The starting design was a 76-residue minibinder that laid two helices against a bacterial PAS domain-containing protein. The structures and outcomes described here were all predicted by a structural model and, though plausible, have not been checked by experiment.

Target sequence: MAQKDVEVILMRQLASYLAMPIFLVDPAGNLLFYNEPAEALLGRRYDETGEMPIEEWSAIFVPVDESGAPFPPEDLPLAVALQKRRAAHRALWIRGFDGEFRRVNTTAFPLEGQGGRHLGAIALFWEGPET

Starting binder sequence: SLREYLRDLQIMLSILQQMKSALEEIVAELEEEGKPEHELRIREMRRGIAFVERHMAVLEEMIAEAEAAVAEDESN

This is the structural model for those sequences.
Amino acid sequence: MAQKDVEVILMRQLASYLAMPIFLVDPAGNLLFYNEPAEALLGRRYDETGEMPIEEWSAIFVPVDESGAPFPPEDLPLAVALQKRRAAHRALWIRGFDGEFRRVNTTAFPLEGQGGRHLGAIALFWEGPET
Amino acid sequence: SLREYLRDLQIMLSILQQMKSALEEIVAELEEEGKPEHELRIREMRRGIAFVERHMAVLEEMIAEAEAAVAEDESN
């Protein structure tokens, strides 16, 4: 396993304590970790998937709007966090590993280490009722 | 070590501070826009902020305890 920054290691530990679904990616967008609440939402345990390249997980989770239309990839919260280095939020419908779409409220923000190092991004999300 | 434990706690608190700041920035933007359709989103994000703040308070207590333990250990 490649050495990880201490901030990434500690974020994984912190995410394990939080009751909110959390998705952690590296600067290239590769999935590093998701916690137990996220497993329930996505439909598969992290120990079954492990880390995943962005090409793999983005093809599984197909974010669409309310009408079923895809978002431009650069407008997705994680993309904004990684590329523009700022927080972003929106409601999305995403497909889980079971093939079912779920409405989630999504907030993503960059993970920065000491000295402003770009370490990747974090997405917080939670399922909300359809209005 | 005790110092390494303290450092780890401080890093965790810094990460939660970044998360809180990001959520607060988004809430401020939505409030400035003032649209009624943002109300539910603002409430959900404020619940997230409160959740993060509770965990920050726990970490702050642990840091204070660790600081006292470090000070006692180094003063012998």

Helix 1 of the binder made most of the interface. Its D8, I11, M12, I15 and L16 lay along the target helix around L10 and L14, and its Q18 hydrogen-bonded to the backbone of target E112. Further along, binder M19, A22, L23 and I26 covered the target's sheet around F109, L124 and H89. On helix 2, R41 rested on target H89, E44 hydrogen-bonded to target N105, and F51 and H55 sat against target L18.

The first candidate, L16K in helix 1, ranked worse than the starting design, which served as the initial baseline. Leucine had rested on target L14, whereas the lysine variant could not be placed reliably on the target. A charged side chain was probably a poor partner for that nonpolar surface.

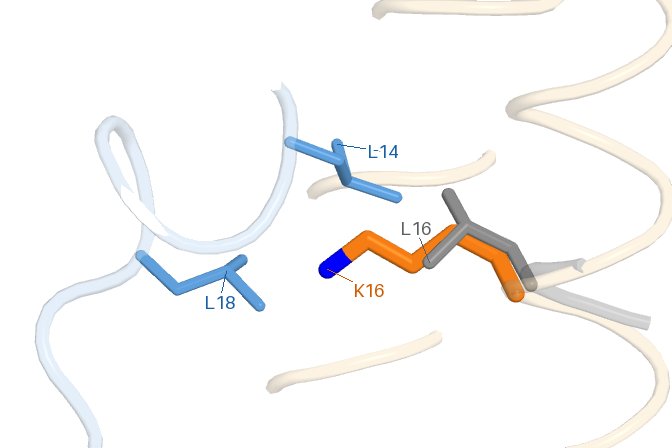
L16K beside target L14 and L18, with the old side chain in gray, the new one in orange and target residues in blue. Dashes in these pictures mark polar contacts in a single prediction; a bond that most other predictions lack is treated as absent in the text.

A22L, also in helix 1, ranked worse than the baseline. Alanine had sat against the ring of target F109, and with leucine there was no dependable binding arrangement. The helix may have passed too close to the sheet to admit a larger group.

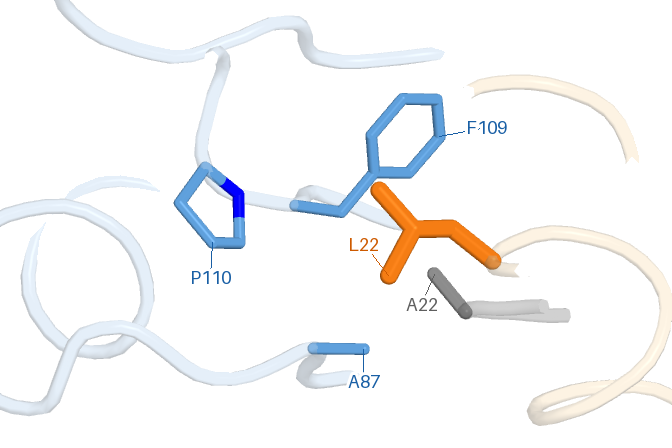
A22L with target A87, F109 and P110.

A22M, at the same position, ranked worse too. Methionine is unbranched and more flexible than leucine, yet putting it opposite target F109 also left the binder's placement uncertain. Both replacements were hydrophobic, which suggested that size was the problem.

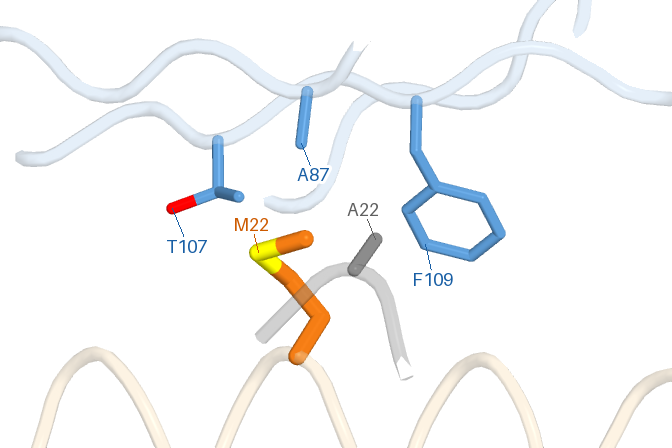
A22M with target A87, T107 and F109.

The change E44Q in helix 2 ranked far better and became the baseline. Glutamate had hydrogen-bonded to target N105, while glutamine lay against target W126 and bonded to the backbone of E127. Elsewhere, binder M19, R41 and V52 gained contacts with target L18, N105 and M20, respectively. A neutral amide can donate hydrogen bonds as well as accept them and is easier to bury than a carboxylate, which may have let the helix settle against the sheet.

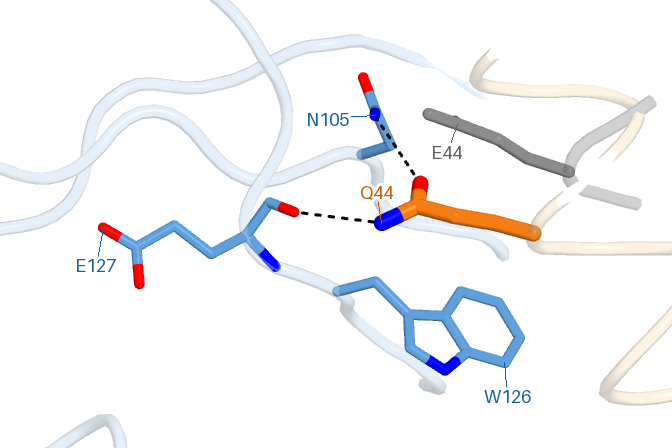
E44Q with target N105, W126 and E127.

F51E, further along helix 2, ranked better and was carried forward with E44Q. Phenylalanine had touched target L18 and A19. Glutamate kept both contacts, reached M20 in the same loop and hydrogen-bonded to the A19 backbone. Loops often leave backbone NH groups free for a carboxylate, and that pairing apparently outweighed two losses: the bond from binder R41 to target H89, and the contact of binder V52 with target M20.

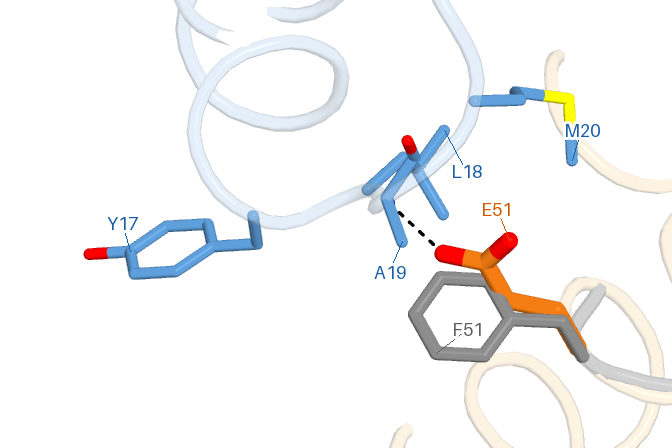
F51E with target Y17, L18, A19 and M20.

With L16S, the design ranked worse than the new baseline. Serine only grazed target L14, which leucine had covered. Binder M19 gained a contact with target M11, and binder M45 with target T107, but these seemingly did not make up for the lost hydrophobic packing.

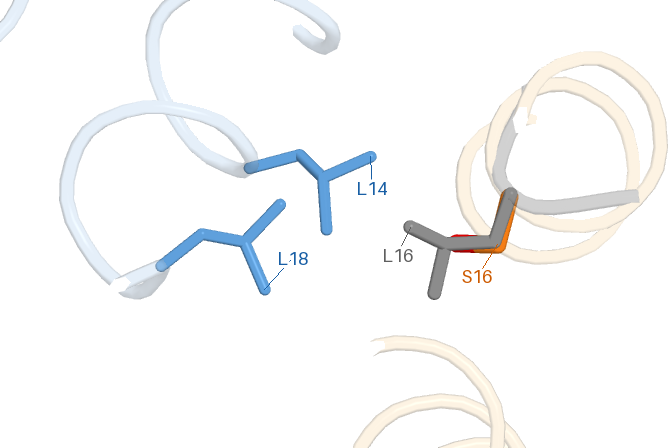
L16S with target L14 and L18.

L16R ranked far worse. Arginine still lay against target L14, but binder M12, I15 and E51 lost touch with target L14, E7 and M20, respectively. Reaching L14 thus appeared insufficient, and accommodating a charge there may have disturbed both helices.

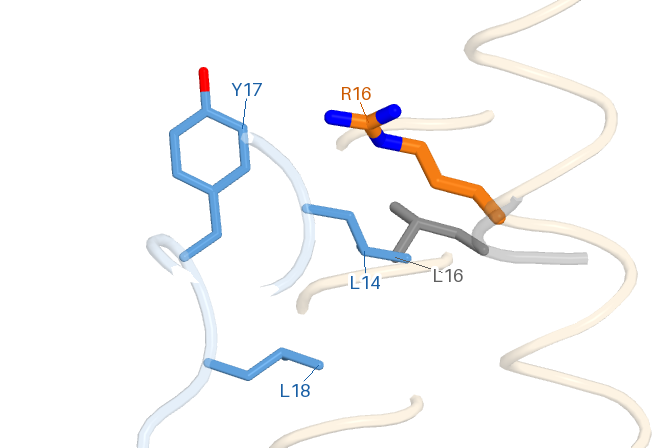
L16R with target L14, Y17 and L18.

The candidate D8E+Q44N ranked worse. In helix 1, glutamate at position 8 touched target L10 just as aspartate had. In the baseline, Q44 hydrogen-bonded to both target N105 and the E127 backbone, whereas asparagine kept only the packing against target W126. Binder I26 gained a contact with target T107. An amide too short to reach its partners was the likelier cause, although neither change was tried alone.

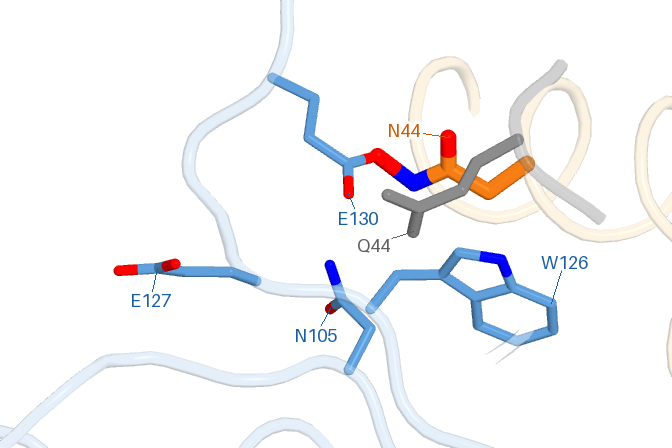
Q44N with target N105, W126, E127 and E130.

D8L+R41E ranked about level with the baseline and was not kept. Leucine preserved the contact of position 8 with target L10. In helix 2, arginine had touched target N105 while lying near the like charge of target R103. Glutamate removed that pairing, stayed on N105, and both packed against and hydrogen-bonded to target H89. Binder M19 and M45 also reached target M11 and W126, respectively. These favorable-looking contacts did not explain the unchanged ranking, and the two changes may have offset each other.

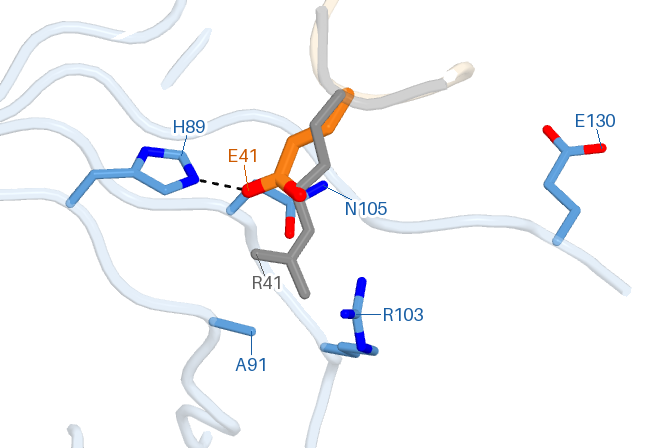
R41E with target H89, R103 and N105.

Next came M12I in helix 1, which ranked far worse. Isoleucine touched target L10 and L14 as methionine had, but binder I15 parted from target E7 and binder M19 from target L124. Isoleucine branches close to the backbone, so its stiffer shape may have shifted the helix where methionine could bend to fit.

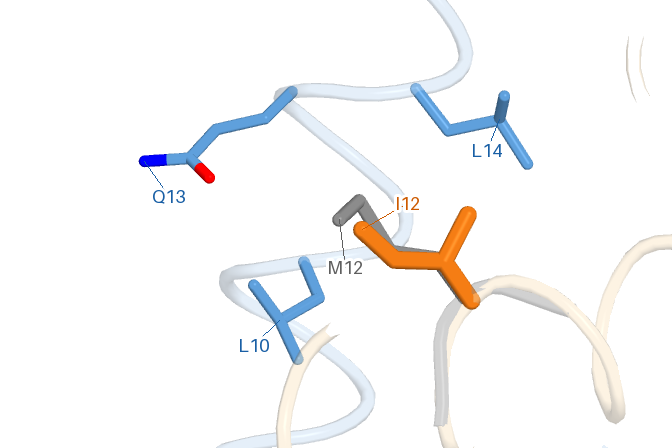
M12I with target L10, Q13 and L14.

L16K, tried again on the baseline carrying E44Q+F51E, ranked far worse. Once more, replacing the leucine that lay on target L14 left no reliable placement. The helix 2 changes evidently had not made this position tolerant of charge.

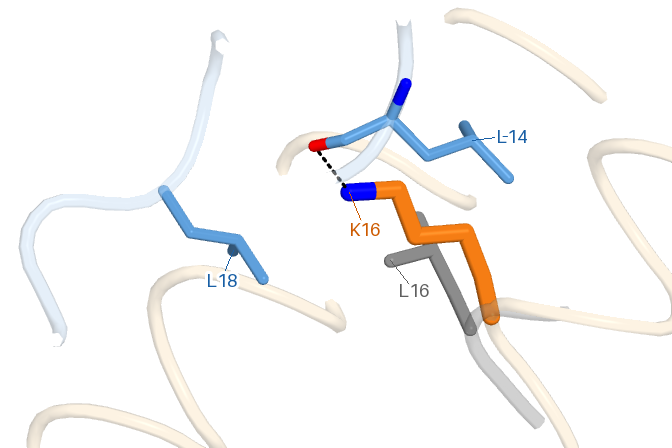
L16K shown with target L14 and L18.

M45H in helix 2 left the ranking essentially unchanged, and the baseline stood. Methionine had only brushed target H89, T107 and W126, while histidine hydrogen-bonded to T107 and lay against W126. Binder L40 reached target G128, and binder E51 bonded to the backbone of target M20. Binder R41 bonded to target H89 and no longer sat close to target R103. Against these gains, binder M19 lost target L124. The cost of taking a polar ring out of water may also have offset the new bonds.

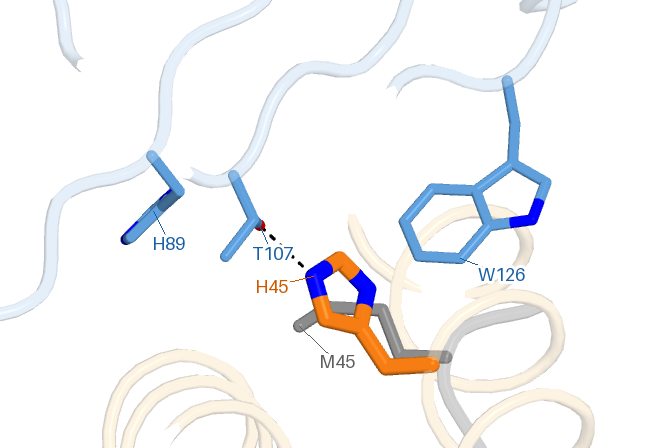
M45H with target H89, T107 and W126.

G48I, a turn further along helix 2, ranked about the same as the baseline and was not carried forward. Glycine had scarcely met target M20 and W126, and isoleucine packed against both. Binder M45 also reached W126, while binder Q44 traded its hydrogen bond to target N105 for one to W126. There seemed to be room for a larger side chain, but no clear benefit in filling it with isoleucine.

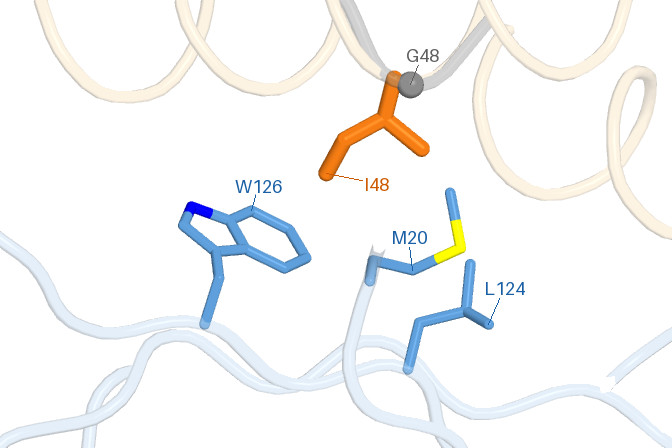
G48I with target M20, L124 and W126.

E37K in helix 2 ranked neither better nor worse, so the baseline stayed. Neither side chain made a lasting contact with the target, which probably explained why reversing the charge mattered so little. Binder I15 lost its contact with target E7 without evident cost.

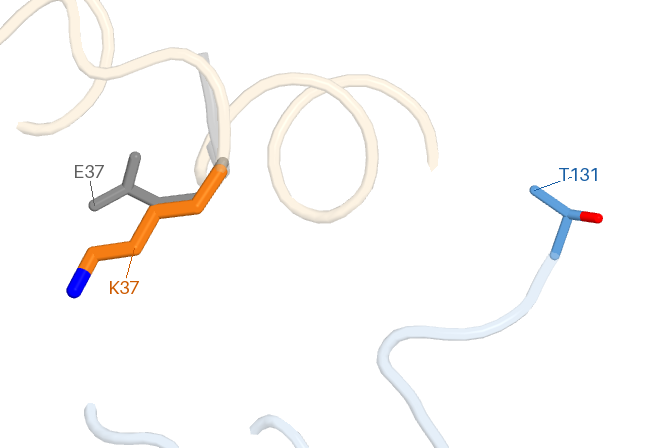
E37K with target T131.

The pair I15F+M45H ranked better and became the baseline. In helix 1, isoleucine had nestled among target E7, L10, M11, L14 and L111. Phenylalanine kept all of these and extended to target L119. Histidine again replaced methionine's glancing contacts with a bond to target T107 and packing against W126. Binder I11 and L40 reached target Q114 and G128, respectively, and binder R41 bonded to target H89, while binder M19 lost target L124. Because M45H alone had made little difference, the gain probably came from the aromatic ring filling a largely hydrophobic pocket, though the two changes may have cooperated.

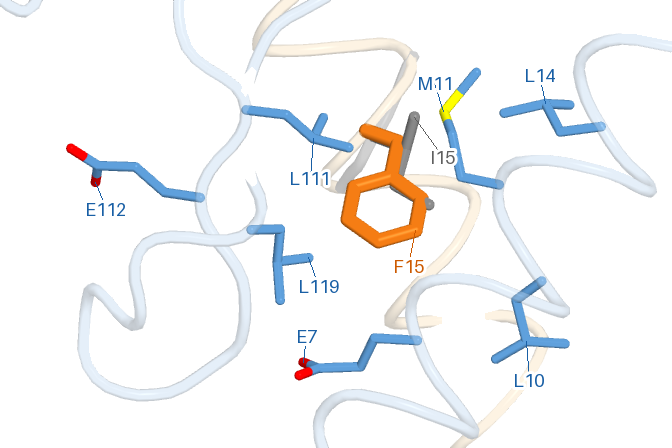
I15F with target E7, L10, M11, L14, L111 and L119.

L23Y+E29K, both in helix 1, ranked far worse. Leucine had rested on target L124 and glutamate had only skimmed target H89, but the variant had no trustworthy placement from which to read new contacts. Tyrosine may have been too bulky or polar to sit against the sheet, although its effect could not be separated from that of the charge reversal.

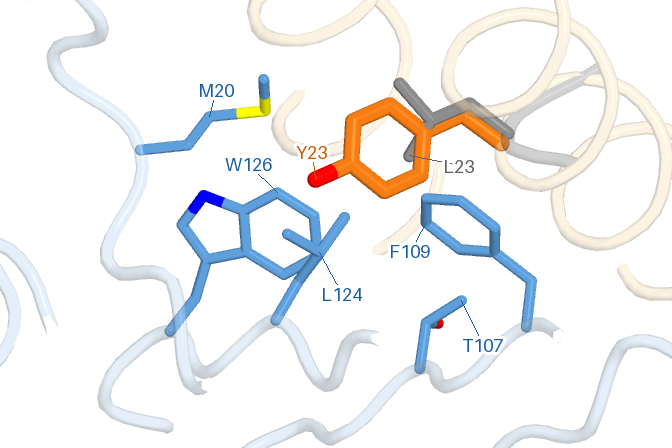
L23Y laid onto the earlier design's pose, with target M20, T107, F109, L124 and W126.

The best design overall carried I15F+E44Q+M45H+F51E. It ranked far better than the start, and its interface was predicted with confidence.

Final binder sequence: SLREYLRDLQIMLSFLQQMKSALEEIVAELEEEGKPEHELRIRQHRRGIAEVERHMAVLEEMIAEAEAAVAEDESN

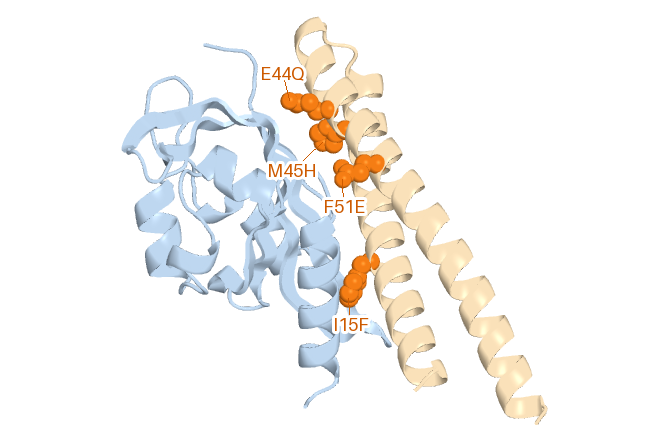
The final complex, with the target in pale blue, the binder in pale orange and the side chains that differ from the start as orange spheres.

Against this target, the predictions favored a closely fitted hydrophobic face on binder helix 1. Facing the target helix, that meant flexible methionine at position 12, leucine at 16 and, at least alongside H45, phenylalanine at 15 reaching toward target L111 and L119. Over the sheet, it meant a small alanine at 22 against target F109, with binder M19, L23 and I26 retained around it.

On helix 2, the predictions favored polar side chains long enough to reach their hydrogen-bond partners. Glutamine at 44 mattered most, engaging target N105, W126 and the E127 backbone, and glutamate at 51 paired with the backbone of target A19 and M20. Histidine at 45 bonded to target T107 but brought no gain alone, nor did the changes tried at binder positions 37 and 48.

The predictions argued against positively charged or small polar residues at binder position 16, larger side chains at 22 and β-branched isoleucine at 12. With less certainty, since each came paired with another change, they also argued against a shorter amide at 44 and tyrosine at 23.